# A minibinder against a DUF1491 domain-containing protein

The landmark of this site on the DUF1491 domain-containing protein is a phenylalanine, projecting from a strand that runs beside a helix. The 70-residue minibinder lays its own strands across both.

Target: MSSRLTSAIFVSALIRRVNGEGGFAAVVRHGSGEAGAIFICVPGGFGQGTTLFAQAPQSLFAGRDTPPSGGRLFEKVADGLSPDELDAKLQREARLDPDFWVVELELFGRSASDYFDIA

Starting binder: DLLLVTIYTDGDVTTIYVDESLYDYLVEKAKELAEKNNRGAFIASLSRGRVYIAVYEDGRIVAVISIVLD

A model of the two together, with the target as the first chain:
Amino acid sequence: MSSRLTSAIFVSALIRRVNGEGGFAAVVRHGSGEAGAIFICVPGGFGQGTTLFAQAPQSLFAGRDTPPSGGRLFEKVADGLSPDELDAKLQREARLDPDFWVVELELFGRSASDYFDIA
Amino acid sequence: DLLLVTIYTDGDVTTIYVDESLYDYLVEKAKELAEKNNRGAFIASLSRGRVYIAVYEDGRIVAVISIVLD
């Protein structure tokens, strides 16, 4: 409780925050509840691509004054992705982790940093 | 085949698998609920194979059903 949420609890809390503030969220891929890596997709407006966030390396925690919420820090790994590019990118970013989560957030122009910590 | 469905209501979030054959039933029931209660707006987005059904009360979301069609 005090340091890092399980993946299932983190995802549920993220969805609750987004939906509660007027956005939409979907679990696109259900991963391992305990420790599955989490990918977050934020589509842009009509005709725009998707921004992809992945969990940041723990080395980036060392420079922070405040620990990331829920023990998870994210980094932008691509933007402007088409659906096919997104699929290819997720396969590459997931590497050998078959139990990863994908969560999609429709934020209607709100900043992703309002909902999760970004390096 | 199964659809992944996320349900937000009363501050709780649940994600479940629903048989694909129930998709039309879910959409029609959500439309009926939104229309009958006259206090919510039905919102659907089909871009990238997503359907969101939101219920509003006093300008605030009180429930969302999110259906992934991929």

All structures and outcomes here come from computed models, not measurements. Each variant is built on the best design so far, the baseline, and compared with it.

## The target strand and its flanks

Following R50Y/V68F, the complex shows severely impaired predicted binding. Binder Arg50, on strand 4, lies against target Val28 and forms a salt bridge with Glu104, while binder Val68 only grazes target Ala26 to Val28. The variant cannot be placed reliably. Lost charge pairing or added bulk could be responsible.

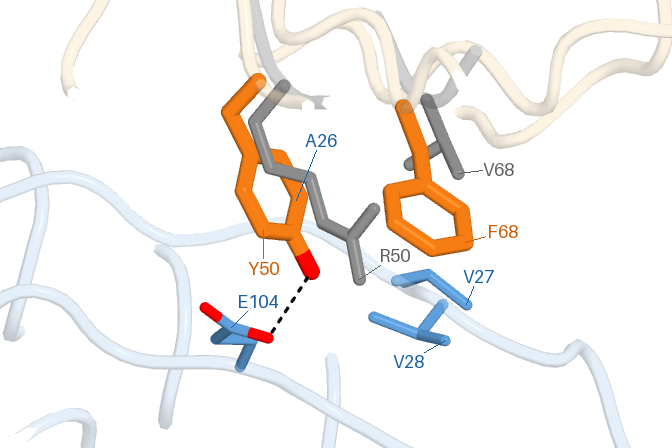
R50Y/V68F, with old side chains gray, new ones orange, and target Ala26, Val27, Val28 and Glu104 blue. Each close-up shows one of several predicted models, with close polar atoms joined by dashes; some don't hold up in repeat predictions, and the text doesn't count them.

Set against the baseline, S45L/V64F is predicted to bind far worse. Binder Ser45 has no lasting contact, but Val64, on strand 5, sits against target Asn19 and Phe24. A ring might crowd that spot, though with two swaps and no dependable pose the cause stays open.

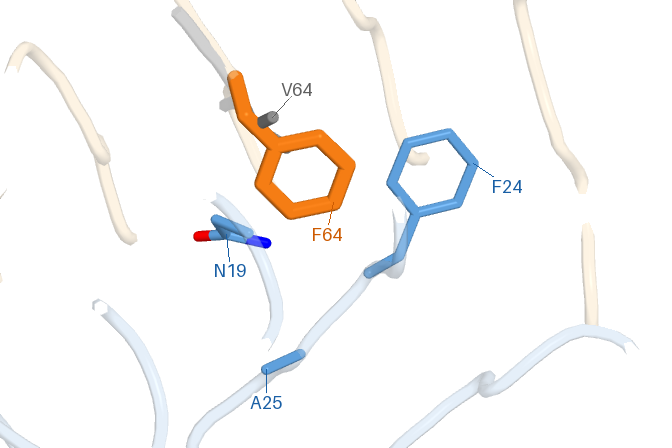
V64F laid onto the earlier design's pose, beside target Asn19, Phe24 and Ala25.

Modeling suggests that with S47R the binder retains its affinity. Ser47, on binder strand 3, has no steady partner. Arginine reaches target Pro43, and binder Leu46 picks up target Phe108, but these contacts bring no evident benefit and the swap is dropped.

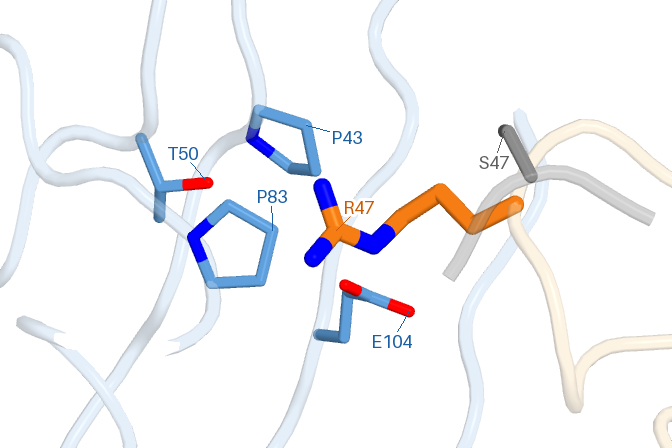
S47R near target Pro43, Thr50, Pro83 and Glu104.

Following D1S/V64A, predicted binding falls steeply. Binder Asp1 is a loop residue that does not engage the target, so the likelier cause is trimming Val64 away from target Asn19 and Phe24. The variant yields no trustworthy pose to inspect.

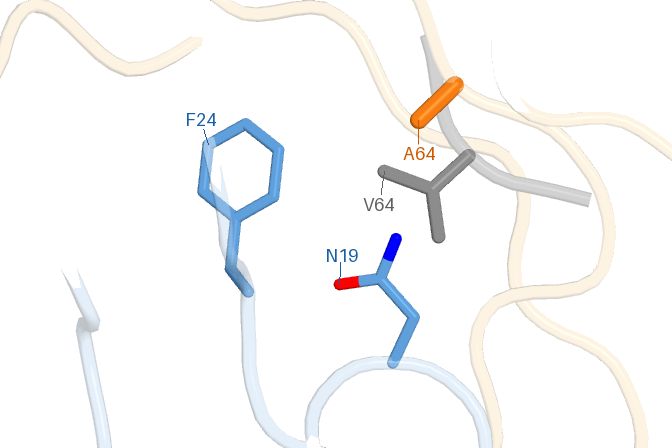
V64A beside target Asn19 and Phe24.

The T15I variant is predicted to bind better than the baseline. Threonine, on binder strand 2, touches target Val27; isoleucine keeps that contact and adds His30. Trading a hydroxyl for more hydrocarbon probably suits the nonpolar valine surface. T15I is carried forward.

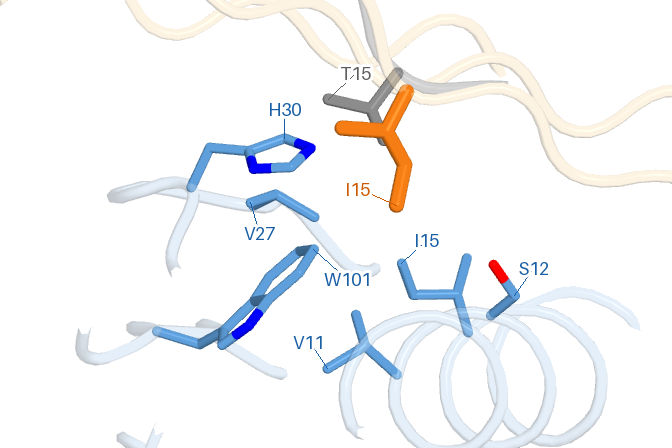
T15I among target Val11, Ser12, Ile15, Val27, His30 and Trp101.

## The end of the target helix

Modeling suggests that V64F alone costs the binder much of its affinity. The ring still meets target Asn19 and Phe24, but binder Ser66 loses its hydrogen bond to the target Ala25 backbone. Binder Tyr52 also leaves Ala25, gaining a hydrogen bond to target Glu104. The bulk seems to unsettle the neighboring strand contacts, which could account for S45L/V64F too.

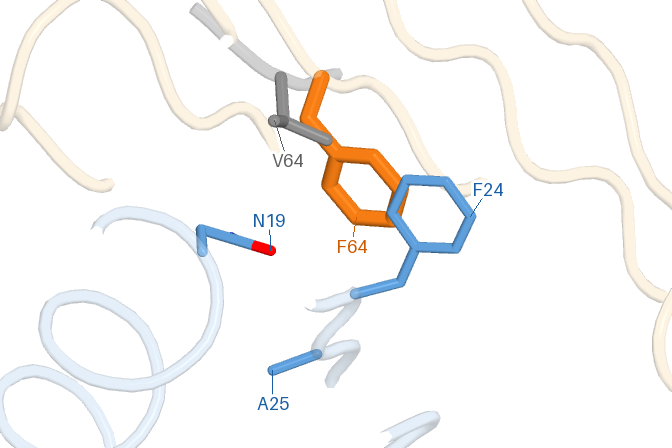
V64F with target Asn19, Phe24 and Ala25.

Following Y8F, the complex shows weaker predicted binding. Tyr8, on binder strand 1, rests on target Arg16 and Asn19, and phenylalanine keeps both and adds Gly20. Elsewhere, binder Tyr52 loses target Ala25 and binder Ile61 loses target Gly22. The hydroxyl may suit these polar helix residues, although no specific hydrogen bond explains the preference.

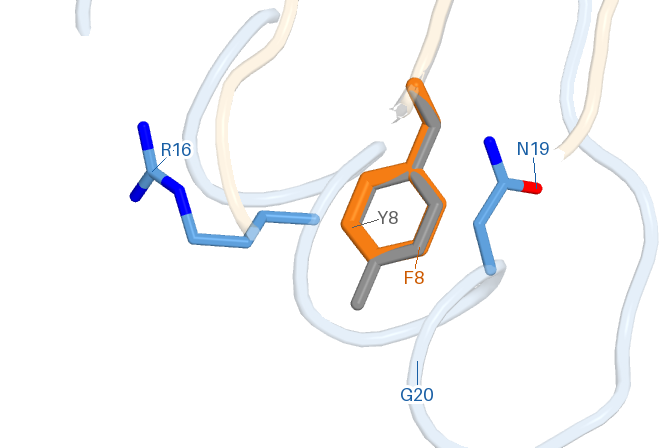
Y8F against target Arg16, Asn19 and Gly20.

## Around target Glu104 and His30

S47R, now tested on the baseline carrying T15I, is predicted to bind equally well. In this background binder Ser47 hydrogen-bonds to target Glu104. Arginine substitutes a salt bridge and touches target Pro43, apparently an even trade, so serine stays.

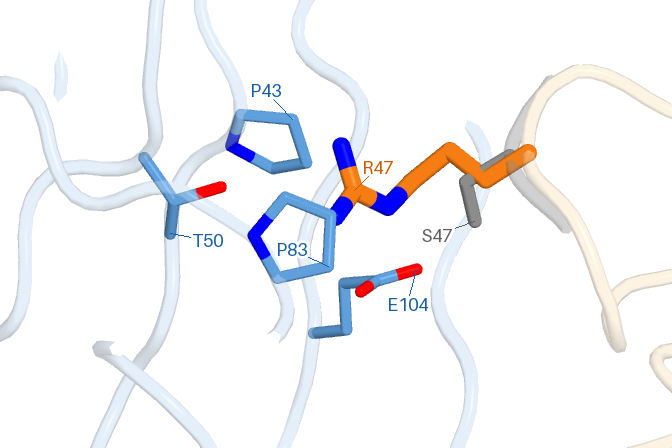
S47R with target Pro43, Thr50, Pro83 and Glu104.

Modeling suggests a large loss of affinity with Y17N/Y52M. Binder Tyr17 leans on target His30, and Tyr52, on binder strand 4, spans target Phe24, Ala25 and Ala26. No reliable arrangement emerges for the variant. Neither replacement offers a broad, flat ring to pack with, but the two effects cannot be separated.

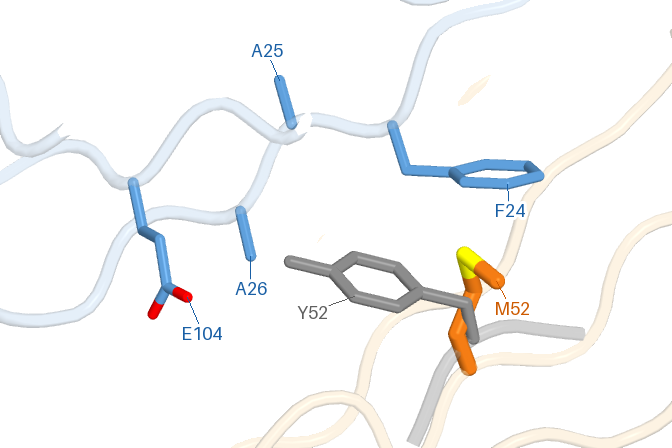
Y52M near target Phe24, Ala25, Ala26 and Glu104.

Following Y17Q/S47N, modeled binding is impaired. Binder Gln17 gives up the tyrosine's packing on target His30, and binder Asn47 does not reproduce the serine's hydrogen bond to target Glu104. Neither finds another partner, and either loss could matter.

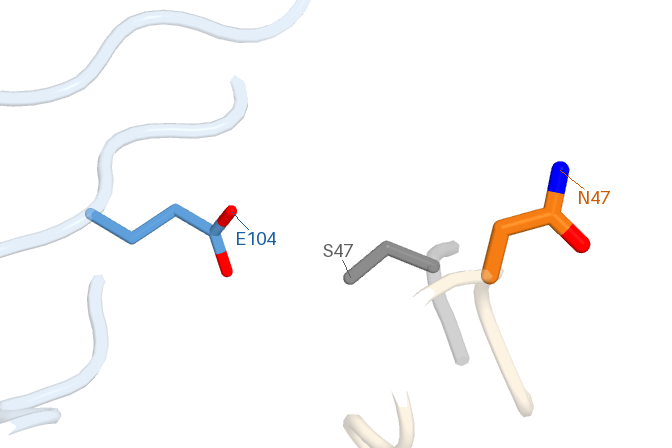
S47N beside target Glu104.

## The binder's terminus and the surroundings of target Phe24

The D1S variant is computed to be equivalent to the baseline and is not kept. Neither side chain holds on to the target from the binder's terminus. This points to V64A as the damaging half of D1S/V64A.

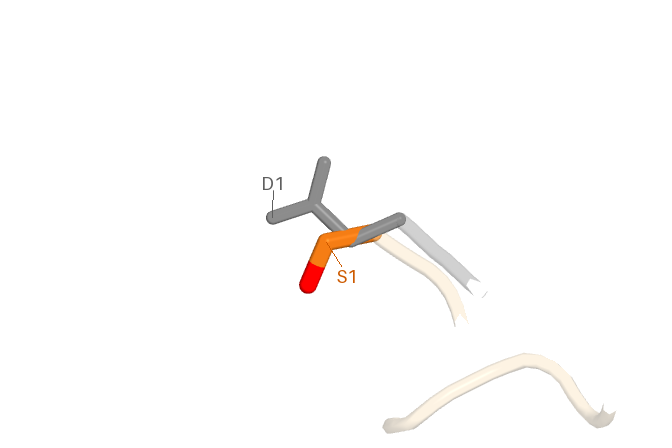
D1S, with no target residue close enough to draw.

Modeling suggests that affinity holds steady with I61Y. Ile61, on binder strand 5, covers target Gly22, and tyrosine extends that contact to Phe24. There seems to be room for a ring here but no reward, and isoleucine remains.

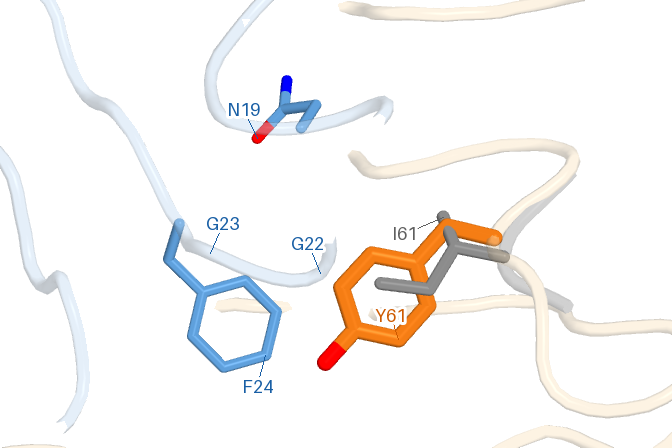
I61Y near target Asn19, Gly22, Gly23 and Phe24.

Following F42W/V64A, predicted binding is much weaker. Binder Phe42 only brushes target Phe24, and tryptophan loses even that. Binder Ala64 keeps Phe24 but no longer reaches target Asn19.

The changes spread: binder Thr6 parts from target Ile15, and binder Gly11 and Val13 from target Arg16. New contacts from binder Tyr52, Arg60 and Ile61 to target Glu104, Gly20 and Asn19, respectively, do not compensate. An underfilled position 64 may let the binder shift along the helix, though F42W could contribute.

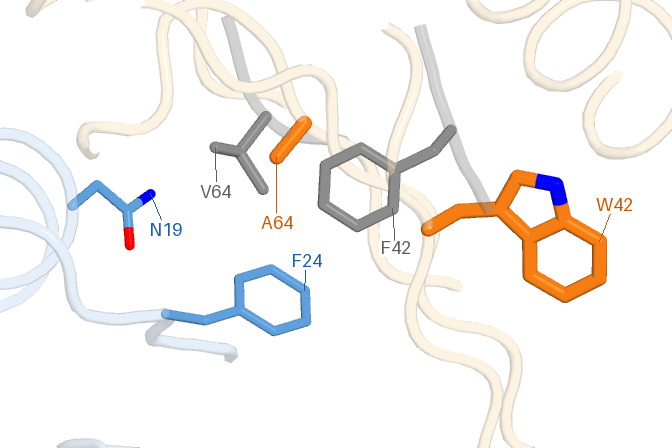
F42W/V64A beside target Asn19 and Phe24.

The N38P/L46R variant is predicted to match the baseline, and is set aside. Binder loop position 38 makes no steady contact either way. Binder Leu46 touches target Phe24, Glu106 and Phe108, all of which arginine abandons. Meanwhile binder Tyr8 gains target Gly20 and binder Val68 loses target Val28. The contacts do not explain why this costs so little.

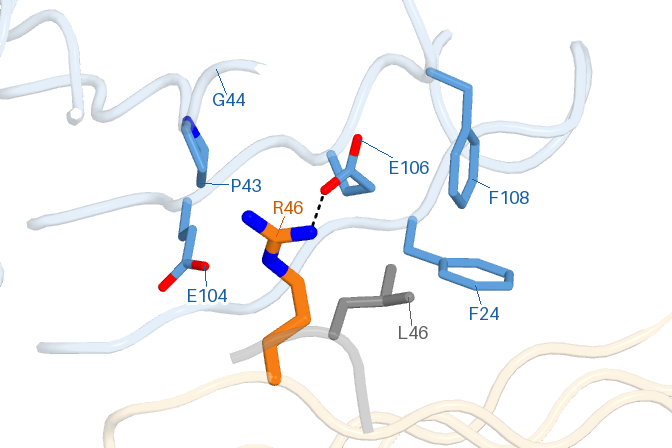
L46R with target Phe24, Pro43, Gly44, Glu104, Glu106 and Phe108.

## The target strand from Val27 to Phe24

Modeling suggests that the binder loses a great deal of affinity with T6V. Thr6, on binder strand 1, nestles against target Ile15 and hydrogen-bonds to the backbone of target Val27. Valine is nearly the same shape but lacks the hydroxyl, and the variant finds no convincing pose. That hydrogen bond probably helps hold the binder in register.

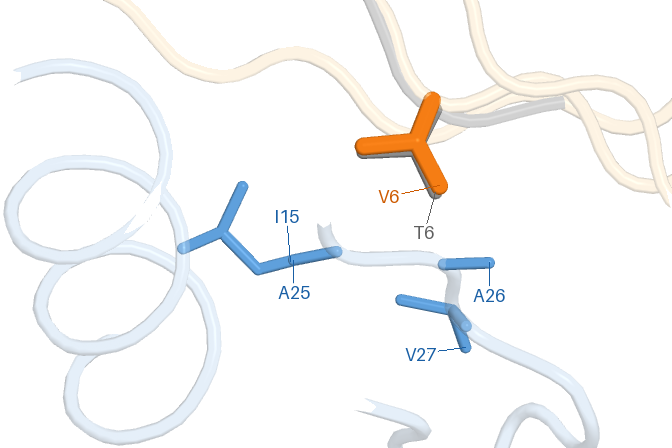
T6V laid onto the earlier design's pose, with target Ile15, Ala25, Ala26 and Val27.

Following S45L/I53L, the complex shows improved predicted binding. Where Ser45 had no partner, leucine reaches from binder strand 3 to target Phe24 and Phe108. Binder position 53 has no steady target contact before or after. Binder Arg48 also gains a hydrogen bond to the target Gly44 backbone, and binder Ile61 meets target Phe24. Leucine covering two aromatic rings is the natural explanation, but I53L could help indirectly. Both swaps are kept.

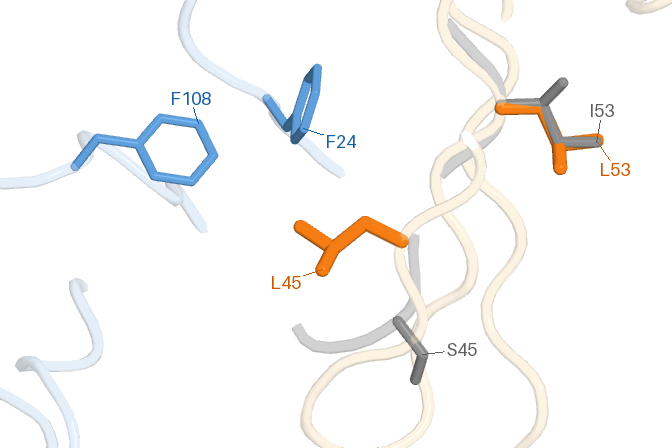
S45L/I53L with target Phe24 and Phe108.

## The whole interface

The best design carries T15I/S45L/I53L. It is predicted to bind far better than the start, through a confidently modeled interface.

Final binder: DLLLVTIYTDGDVTIIYVDESLYDYLVEKAKELAEKNNRGAFIALLSRGRVYLAVYEDGRIVAVISIVLD

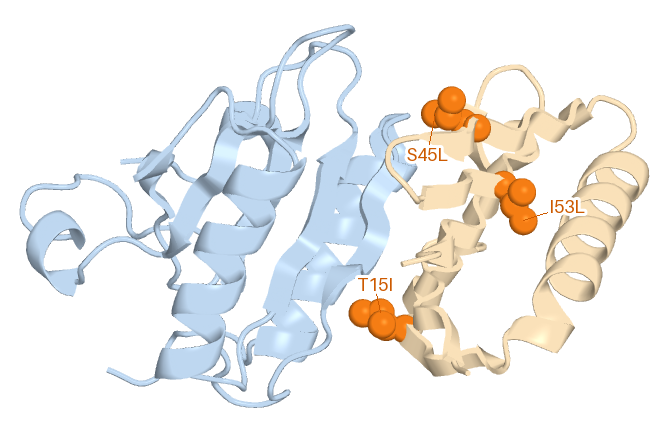
The final complex, target pale blue and binder pale orange, with side chains that differ from the start as orange spheres.

The predictions favor a binder that hydrogen-bonds to the target strand's backbone and packs closely around its side chains. The small hydroxyl residues Thr6 and Ser66 supply the bonds, to target Val27 and Ala25. Binder Leu45, Tyr52, Ala54, Ile61 and Val64 surround target Phe24, while binder Ile15 gives target Val27 a nonpolar partner. Farther out, the favored design keeps Tyr8 against the target helix, Tyr17 on target His30, and a positive Arg50 opposite target Glu104. The evidence for binder positions 17, 45, 50 and 52 comes only from paired swaps, and Ala54 and Ser66 are never varied.

The models argue against removing the hydroxyl at binder position 6 or 8, and against enlarging Val64 to phenylalanine or, probably, shrinking it to alanine. Extra contacts are not enough in themselves: arginine at binder position 47 and tyrosine at 61 both touch more of the target without improving predicted binding.